# Tuning a minibinder against an MmcQ/YjbR protein

The target is an MmcQ/YjbR family DNA-binding protein from Myxococcota: MTDDHLSALLALCEAGKKDKEGWFHLPEGRHLTLYAAFNGASLSVARIADVKRDGELVVARTVKGETYMLAISDLFAGAVEASPAQSRKAGFV

The starting design is a 92-residue minibinder: QLKKYKILKREKKNEKNGELYIFYLENYPFILFFSKNEFKIKAKLIISDDASIENTEPKKAGINEKTVDSAFKIAMSNSAVVLERQEKLKSQ

Structure prediction before any mutation:
Amino acid sequence: MTDDHLSALLALCEAGKKDKEGWFHLPEGRHLTLYAAFNGASLSVARIADVKRDGELVVARTVKGETYMLAISDLFAGAVEASPAQSRKAGFV
Amino acid sequence: QLKKYKILKREKKNEKNGELYIFYLENYPFILFFSKNEFKIKAKLIISDDASIENTEPKKAGINEKTVDSAFKIAMSNSAVVLERQEKLKSQ
Repeated sequence: MTDDHLSALLALCEAGKKDKEGWFHLPEGRHLTLYAAFNGASLSVARIADVKRDGELVVARTVKGETYMLAISDLFAGAVEASPAQSRKAGFV
Repeated sequence: QLKKYKILKREKKNEKNGELYIFYLENYPFILFFSKNEFKIKAKLIISDDASIENTEPKKAGINEKTVDSAFKIAMSNSAVVLERQEKLKSQ
């Protein structure tokens, strides 16, 4: 995934500006799912509430406080959680 | 390397769209889904409420114990490589 793709996903999530520690905080109802591919399998991380870029890593923290270290080069897609009325929106459009 | 996963229990469930085989591992449930409508075997390792590892294999001939065991071994091997990568990234 390119930096432009990640920025577009964060904009769709209405993330705003990162904090002083580098975290983007995603509003409730605009949480992110990230998909990483490695060796023919796909890791999905859903309900991401906070995102930080750390060099080649995308650090994703879920609403339940779980943290995943994702290489940006492994990421191939993202989906943005919509309100109940907009549950079908995808992060690439 | 790949970790050995001990199967504690297995279940079979019939669904409208196919058959589910659920393997209860020590830490994670592992789900195989044999689709009726697609020529695919979908495998899902659930690692937490918010994260899972998926892979897809072509569905070949009918479903039997050998086909299910083969699909489990292949899909679990691929999932283990992803888990190893996640662990390496965490230690950096």

The site centres on an exposed target strand. Binder residues 50 to 54 run alongside it, making backbone hydrogen bonds to the target's Ala46, Ser44 and Ser42, while a binder helix lies across the target's Phe38 and Met69 to Ala71.

Every structure here, and every gain, loss or tie, is a computational estimate rather than a measurement. Each mutant is built from the best design so far, the incumbent, and compared with it.

## 1. Q1D

Does the Q1D mutant bind more or less avidly than the incumbent?

Prediction: far less avidly.

Gln1, at the binder's N-terminus, makes no steady contact with the target, yet with aspartate there the model finds no reliable docking arrangement. The contacts don't explain this. The starting pose may simply be fragile, a reason to read its other responses cautiously.

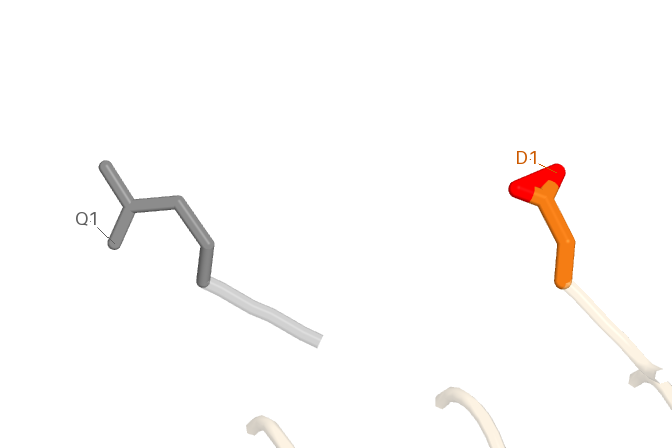
Q1D overlaid on the incumbent's pose, with the old side chain gray and the new one orange; target residues, blue in these close-ups, are too distant to appear. Each close-up shows one of several predicted models, with close polar atoms joined by dashes; a bond that most other predictions lack is treated as absent in the text.

## 2. T56H

What does T56H do to the interaction?

Prediction: it loosens it severely.

Thr56 sits in a loop just past the binder's pairing strand, with no lasting hold on the target. The histidine mutant has no convincing pose. A bulky ring may suit this loop poorly, but no lost contact accounts for the result.

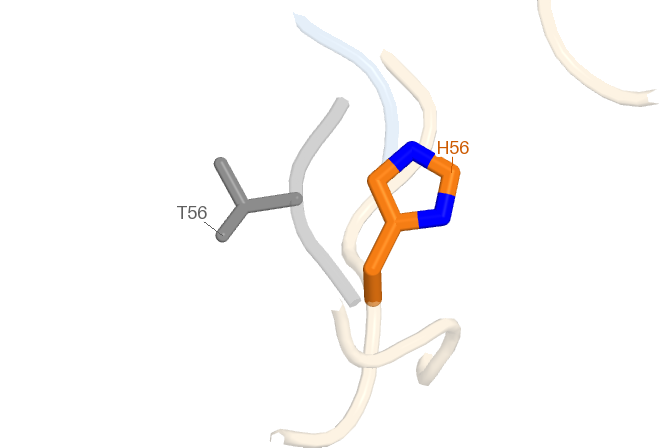
T56H overlaid on the incumbent's pose, with no target residue near enough to draw.

## 3. T56H and N78Q

What is the net effect of combining T56H with N78Q?

Prediction: a large net loss in binding.

Asn78, on the binder's helix, only grazes the target's Asn39 and Ala41. Glutamine offers the same amide with a longer reach, but the complex remains unresolved. Since T56H does this alone, we learn little about N78Q.

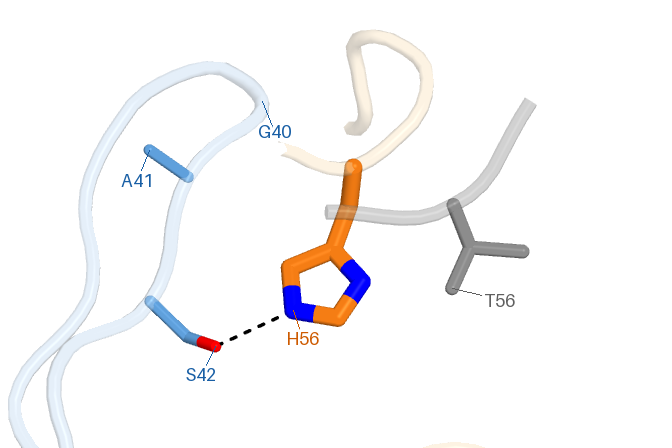
T56H beside the target's Gly40, Ala41 and Ser42.

## 4. S52D and V81I

Do S52D and V81I sacrifice binding strength?

Prediction: yes, a great deal.

The binder's Ser52 pairs backbones with the target's Ser44 and adds a further hydrogen bond to it, while Val81 rests on the target's Phe38 and Asn39. The mutant fails to dock convincingly. Aspartate is a poor strand former and isoleucine adds bulk, so either could be responsible.

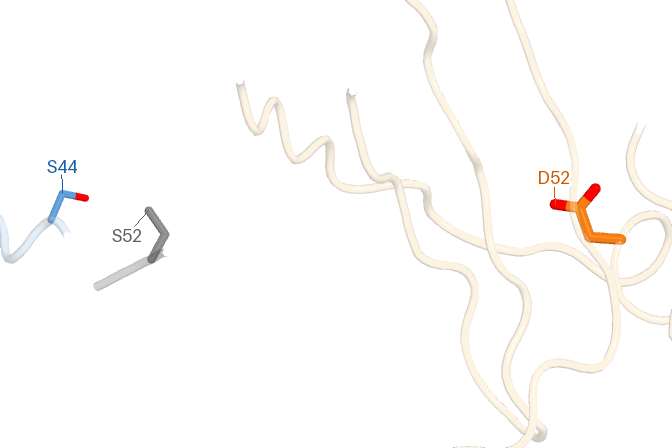
S52D overlaid on the incumbent's pose, with the target's Ser44.

## 5. A51L and L89I

In what direction, if any, do A51L and L89I move binding?

Prediction: sharply downward.

Ala51, on the binder's strand, sits against the target's Tyr68. The helix residue Leu89 nestles among the target's Leu57, Met69, Leu70 and Ala71. Both mutations are hydrophobic, yet no dependable pose emerges. Shape may matter, as one enlarges a side chain and the other moves its branch point.

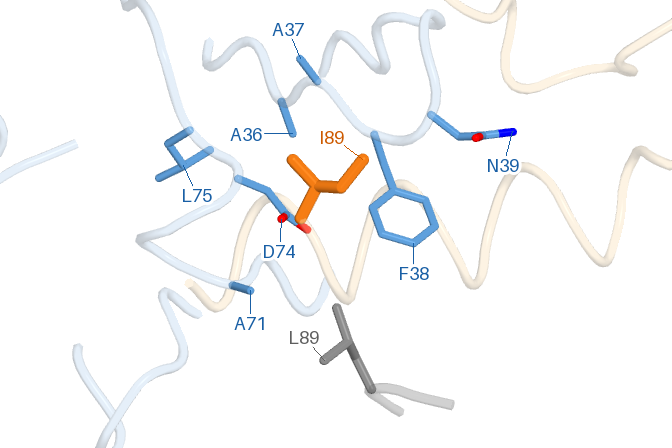
L89I overlaid on the incumbent's pose, near target residues including Phe38, Ala71 and Asp74.

## 6. L89S

Consider L89S. Does it raise, lower or preserve binding?

Prediction: it lowers it greatly.

This time the binder's Leu89 changes alone, and the model can no longer place the binder with confidence. Small, polar serine presumably cannot cover the hydrophobic target patch that leucine fills.

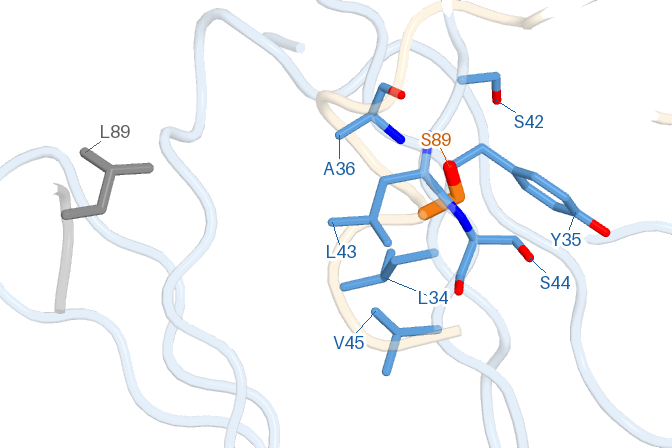
L89S overlaid on the incumbent's pose, near target residues including Tyr35, Leu43 and Val45.

## 7. N78Q and V81K

Does the mutant with N78Q and V81K bind more or less avidly?

Prediction: much less avidly.

The binder's Asn78 contributes little contact, but Val81 gives the target's Phe38 a compact nonpolar partner. A long, charged lysine may be a poor substitute. With two mutations and no trustworthy pose, though, the cause stays open.

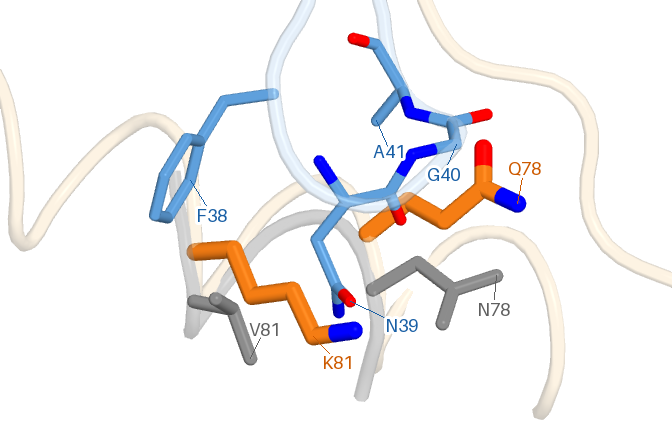
N78Q and V81K overlaid on the incumbent's pose, with the target's Phe38 to Ala41.

## 8. D50N and R85Y

What do D50N and R85Y do to the interaction?

Prediction: they loosen it drastically.

The binder's Asp50 forms a salt bridge with the target's Arg47 and a hydrogen bond to Thr62. Its Arg85 lies on the target's Phe38 and forms a salt bridge with Asp74. Neutralizing both removes two charge pairs at once, a plausible reason that no settled complex appears.

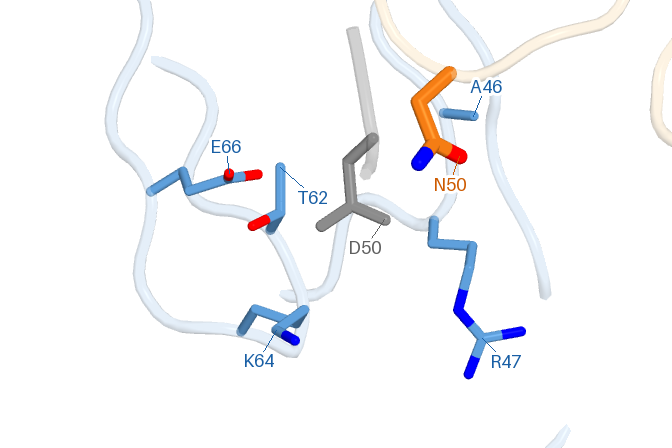
D50N among the target's Ala46, Arg47, Thr62, Lys64 and Glu66.

## 9. I53V and E54Q

What is the net effect of I53V with E54Q?

Prediction: a heavy net loss in binding.

On the binder's strand, Ile53 leans on the target's Leu43, and Glu54 pairs backbones with Ser42. Even these conservative mutations leave the docking uncertain. Valine may fall short of Leu43, while the contacts suggest no reason for glutamine to hurt.

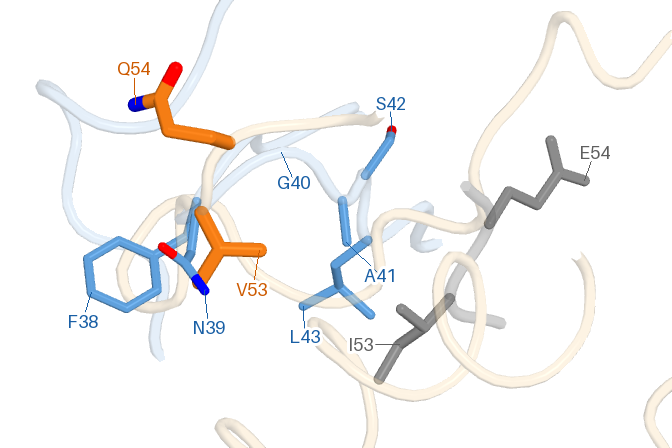
I53V and E54Q overlaid on the incumbent's pose, with the target's Phe38 to Leu43.

## 10. D50W

Does D50W sacrifice binding strength?

Prediction: yes, severely.

Changing the binder's loop residue Asp50 alone is enough to lose a credible pose. Aspartate sits close to the target's like-charged Glu66, but relieving that repulsion evidently does not compensate. Tryptophan is probably too large for this polar corner, and cannot form the salt bridge to the target's Arg47.

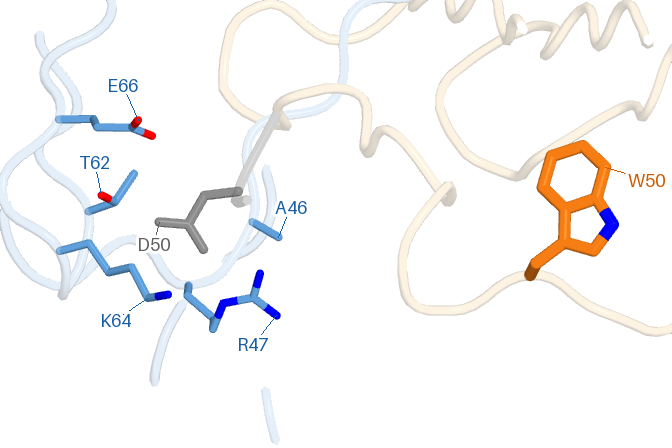
D50W overlaid on the incumbent's pose, with target residues including Arg47, Thr62 and Glu66.

## 11. A51L and L89K

Which way, if any, do A51L and L89K move binding?

Prediction: steeply downward.

Again no clear pose forms. Lysine would bring a charge to the target's hydrophobic patch around Leu57 and Leu70, and leucine at binder position 51 might crowd the target's Tyr68. A51L has only appeared alongside a mutation at 89, so its own effect is unknown.

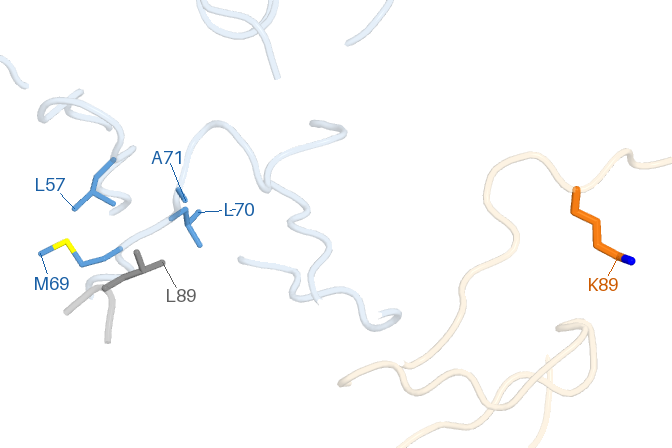
L89K overlaid on the incumbent's pose, with the target's Leu57, Met69, Leu70 and Ala71.

## 12. D49F and D50W

Consider D49F with D50W. Is binding raised, lowered or preserved?

Prediction: substantially lowered.

The binder's Asp49 forms a salt bridge with the target's Lys64, so this mutant puts two aromatic rings where two acids faced basic partners. It has no reliable bound arrangement. D50W already does that alone, which masks any effect of D49F.

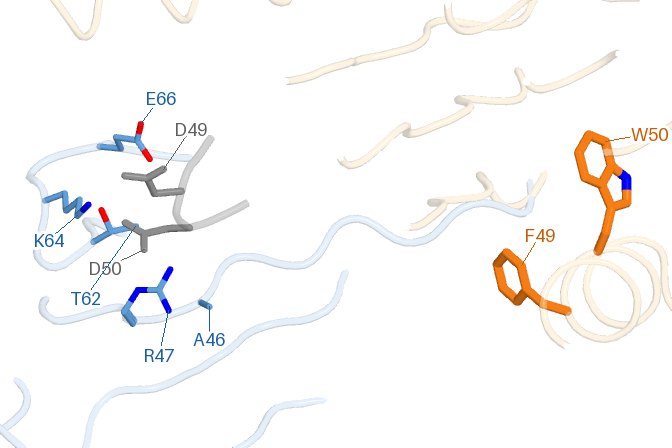
D49F and D50W overlaid on the incumbent's pose, with target residues including Arg47 and Lys64.

## 13. N55R and K90L

Does the mutant with N55R and K90L bind more or less avidly?

Prediction: less avidly.

Like the asparagine it replaces, the binder's Arg55 only brushes the target's Gly40 and Ala41, now skimming Asn39 too. Leu90 rests on the target's Met69, as lysine does. The losses lie elsewhere: the binder's Asp50 lets go of the target's Thr62, and Leu89 loses Ala71. This suggests a small shift in seating, which either mutation could cause.

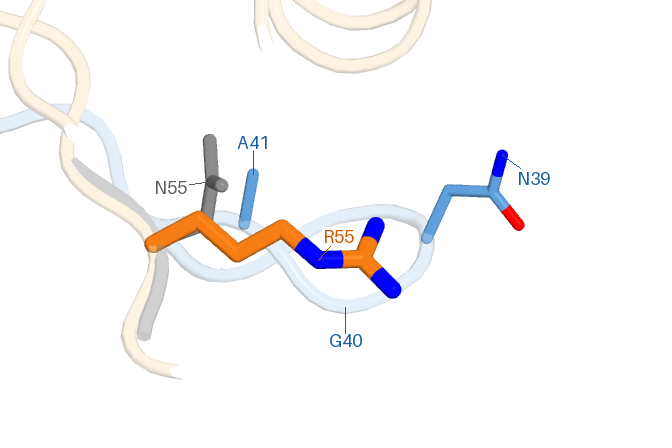
N55R beside the target's Asn39, Gly40 and Ala41.

## 14. K90S

What does K90S do to the interaction?

Prediction: it loosens it dramatically.

The binder's Lys90, near the end of the helix, lies against the target's Met69. With serine, the pose becomes uncertain. Leucine kept this contact in the previous mutant, so a stretch of hydrocarbon may matter more here than the charge.

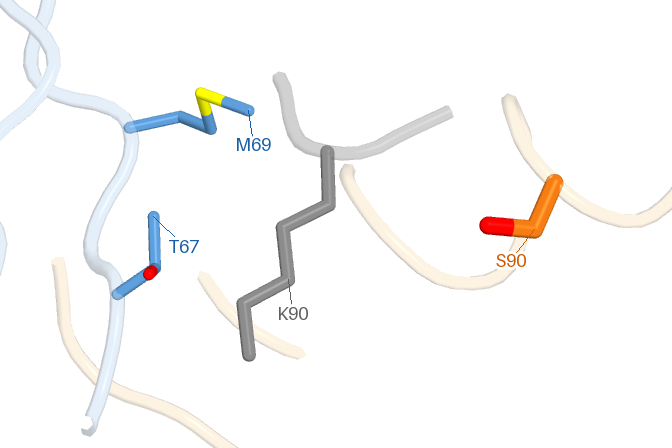
K90S overlaid on the incumbent's pose, with the target's Thr67 and Met69.

## 15. D50M and N55M

What is the net effect of D50M with N55M?

Prediction: a major net loss in binding.

The binder's Asn55 hardly meets the target, whereas Asp50 has polar partners in the target's Arg47 and Thr62. No convincing complex forms. Position 50 is the likelier cause, since every mutant lacking its aspartate has fared this way, though N55M is untested alone.

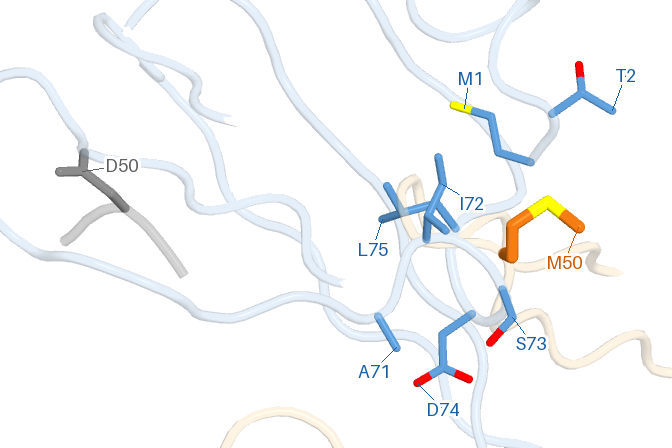
D50M overlaid on the incumbent's pose, near target residues including Met1, Ser73 and Asp74.

## 16. N78Q and S79F

Do N78Q and S79F sacrifice binding strength?

Prediction: no, strength improves.

Where the binder's Asn78 only grazed the target, Gln78 hydrogen bonds to the backbone of Asn39 and Gly40, adds a bond from its own backbone to Asn39, and touches Ala41. Ser79 had no steady contact, but Phe79 settles on the target's Ala41. The binder's unchanged Thr56 also begins hydrogen bonding to Gly40.

The target's loop has small side chains and accessible backbone, which plausibly suits a longer amide and a flat ring. Neither mutation can take sole credit, and N78Q did not rescue mutants 3 or 7. Both are carried forward in the new incumbent.

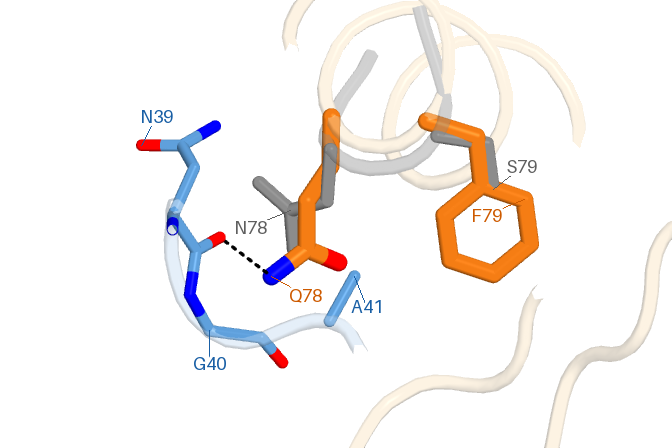
N78Q and S79F with the target's Asn39, Gly40 and Ala41.

## 17. S48V and K90L

In what direction, if any, do S48V and K90L move binding?

Prediction: far downward.

Ser48, ending a binder strand, hydrogen bonds to the target's Glu66 and Tyr68, and Lys90 lies on Met69. The mutant has no dependable pose. K90L was compatible with docking earlier, so suspicion falls on valine, whose branched side chain may crowd this spot.

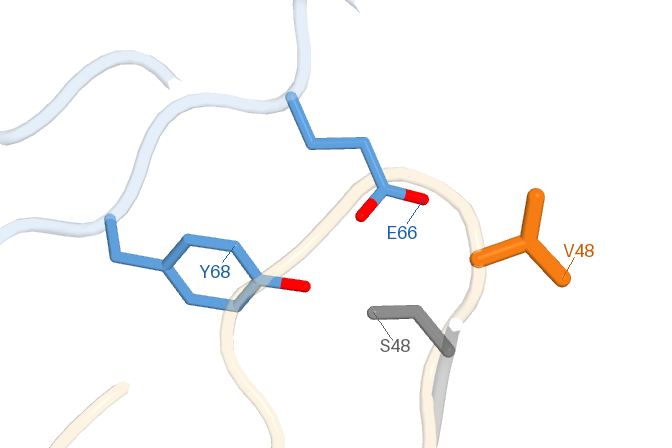
S48V overlaid on the incumbent's pose, with the target's Glu66 and Tyr68.

## 18. V82L

Consider V82L. Does it raise, lower or preserve binding?

Prediction: it roughly preserves it.

Val82, on the binder's helix, touches the target's Phe38. Leucine keeps that contact and also reaches Ala41, Ser42 and Leu43, but the binder's Thr56 loses its hydrogen bonds and packing with the target's Gly40. The changes appear to cancel, and the incumbent keeps valine.

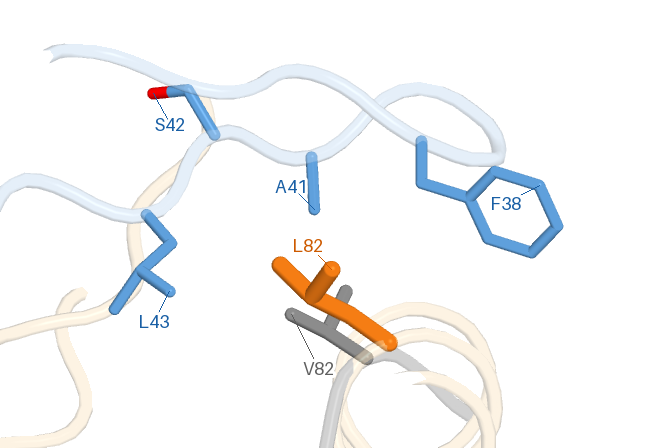
V82L with the target's Phe38, Ala41, Ser42 and Leu43.

## 19. S48G

Does the S48G mutant bind more or less avidly than the incumbent?

Prediction: more avidly.

Glycine gives up serine's hydrogen bonds to the target's Glu66 and Tyr68, and the adjoining binder loop changes partners. Asp49 loses a backbone hydrogen bond to the target's Arg47 and its salt bridge with Lys64, but gains a backbone bond to Glu66, despite their like charges. The binder's Asp50 now nestles against the target's Ala46.

Room or backbone flexibility may be worth more here than serine's hydroxyl, which would also fit the result with valine. S48G is carried forward.

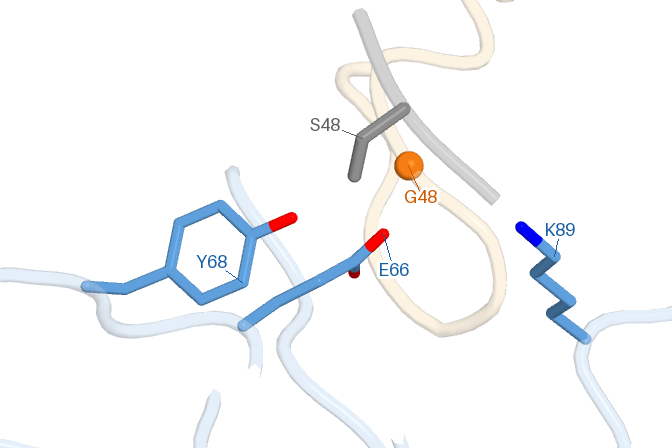
S48G with the target's Glu66, Tyr68 and Lys89.

## The final design

The best design overall combines S48G, N78Q and S79F: QLKKYKILKREKKNEKNGELYIFYLENYPFILFFSKNEFKIKAKLIIGDDASIENTEPKKAGINEKTVDSAFKIAMSQFAVVLERQEKLKSQ

It is predicted to bind far better than the starting design, with a confidently modelled interface. That interface also includes the binder's Ile31, Phe33 and Lys44 against the target's Phe92, positions no mutant tests.

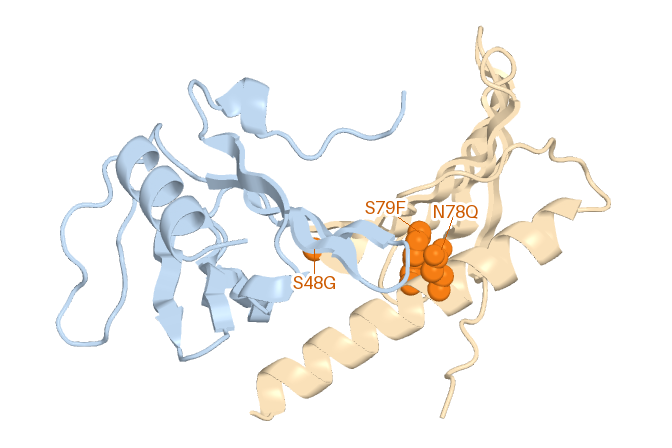
The final complex, with the target pale blue, the binder pale orange and side chains that differ from the start as orange spheres.

## What this target wants

The predictions favor a binder strand paired with the target's Ser42 to Ala46, keeping Ala51, Ser52 and Ile53, and led into by glycine at 48 and aspartate at 50. At the target's Asn39 to Ala41 loop, they favor glutamine at binder position 78 together with phenylalanine at 79, supported by Thr56.

Along the binder's helix, they favor Val81 and either valine or leucine at 82 against the target's Phe38, with Arg85 facing Asp74. Leu89 suits the hydrophobic patch, and the long side chain of Lys90 suits the target's Met69.

They disfavor tryptophan at 50, histidine at 56, serine at 89 or 90 and, for unexplained reasons, aspartate at 1. Valine at 48 and lysine at 81 or 89 also look risky, though each appears only alongside another mutation. Most of these warnings come from the possibly fragile starting design, so they may not all carry over to the final one.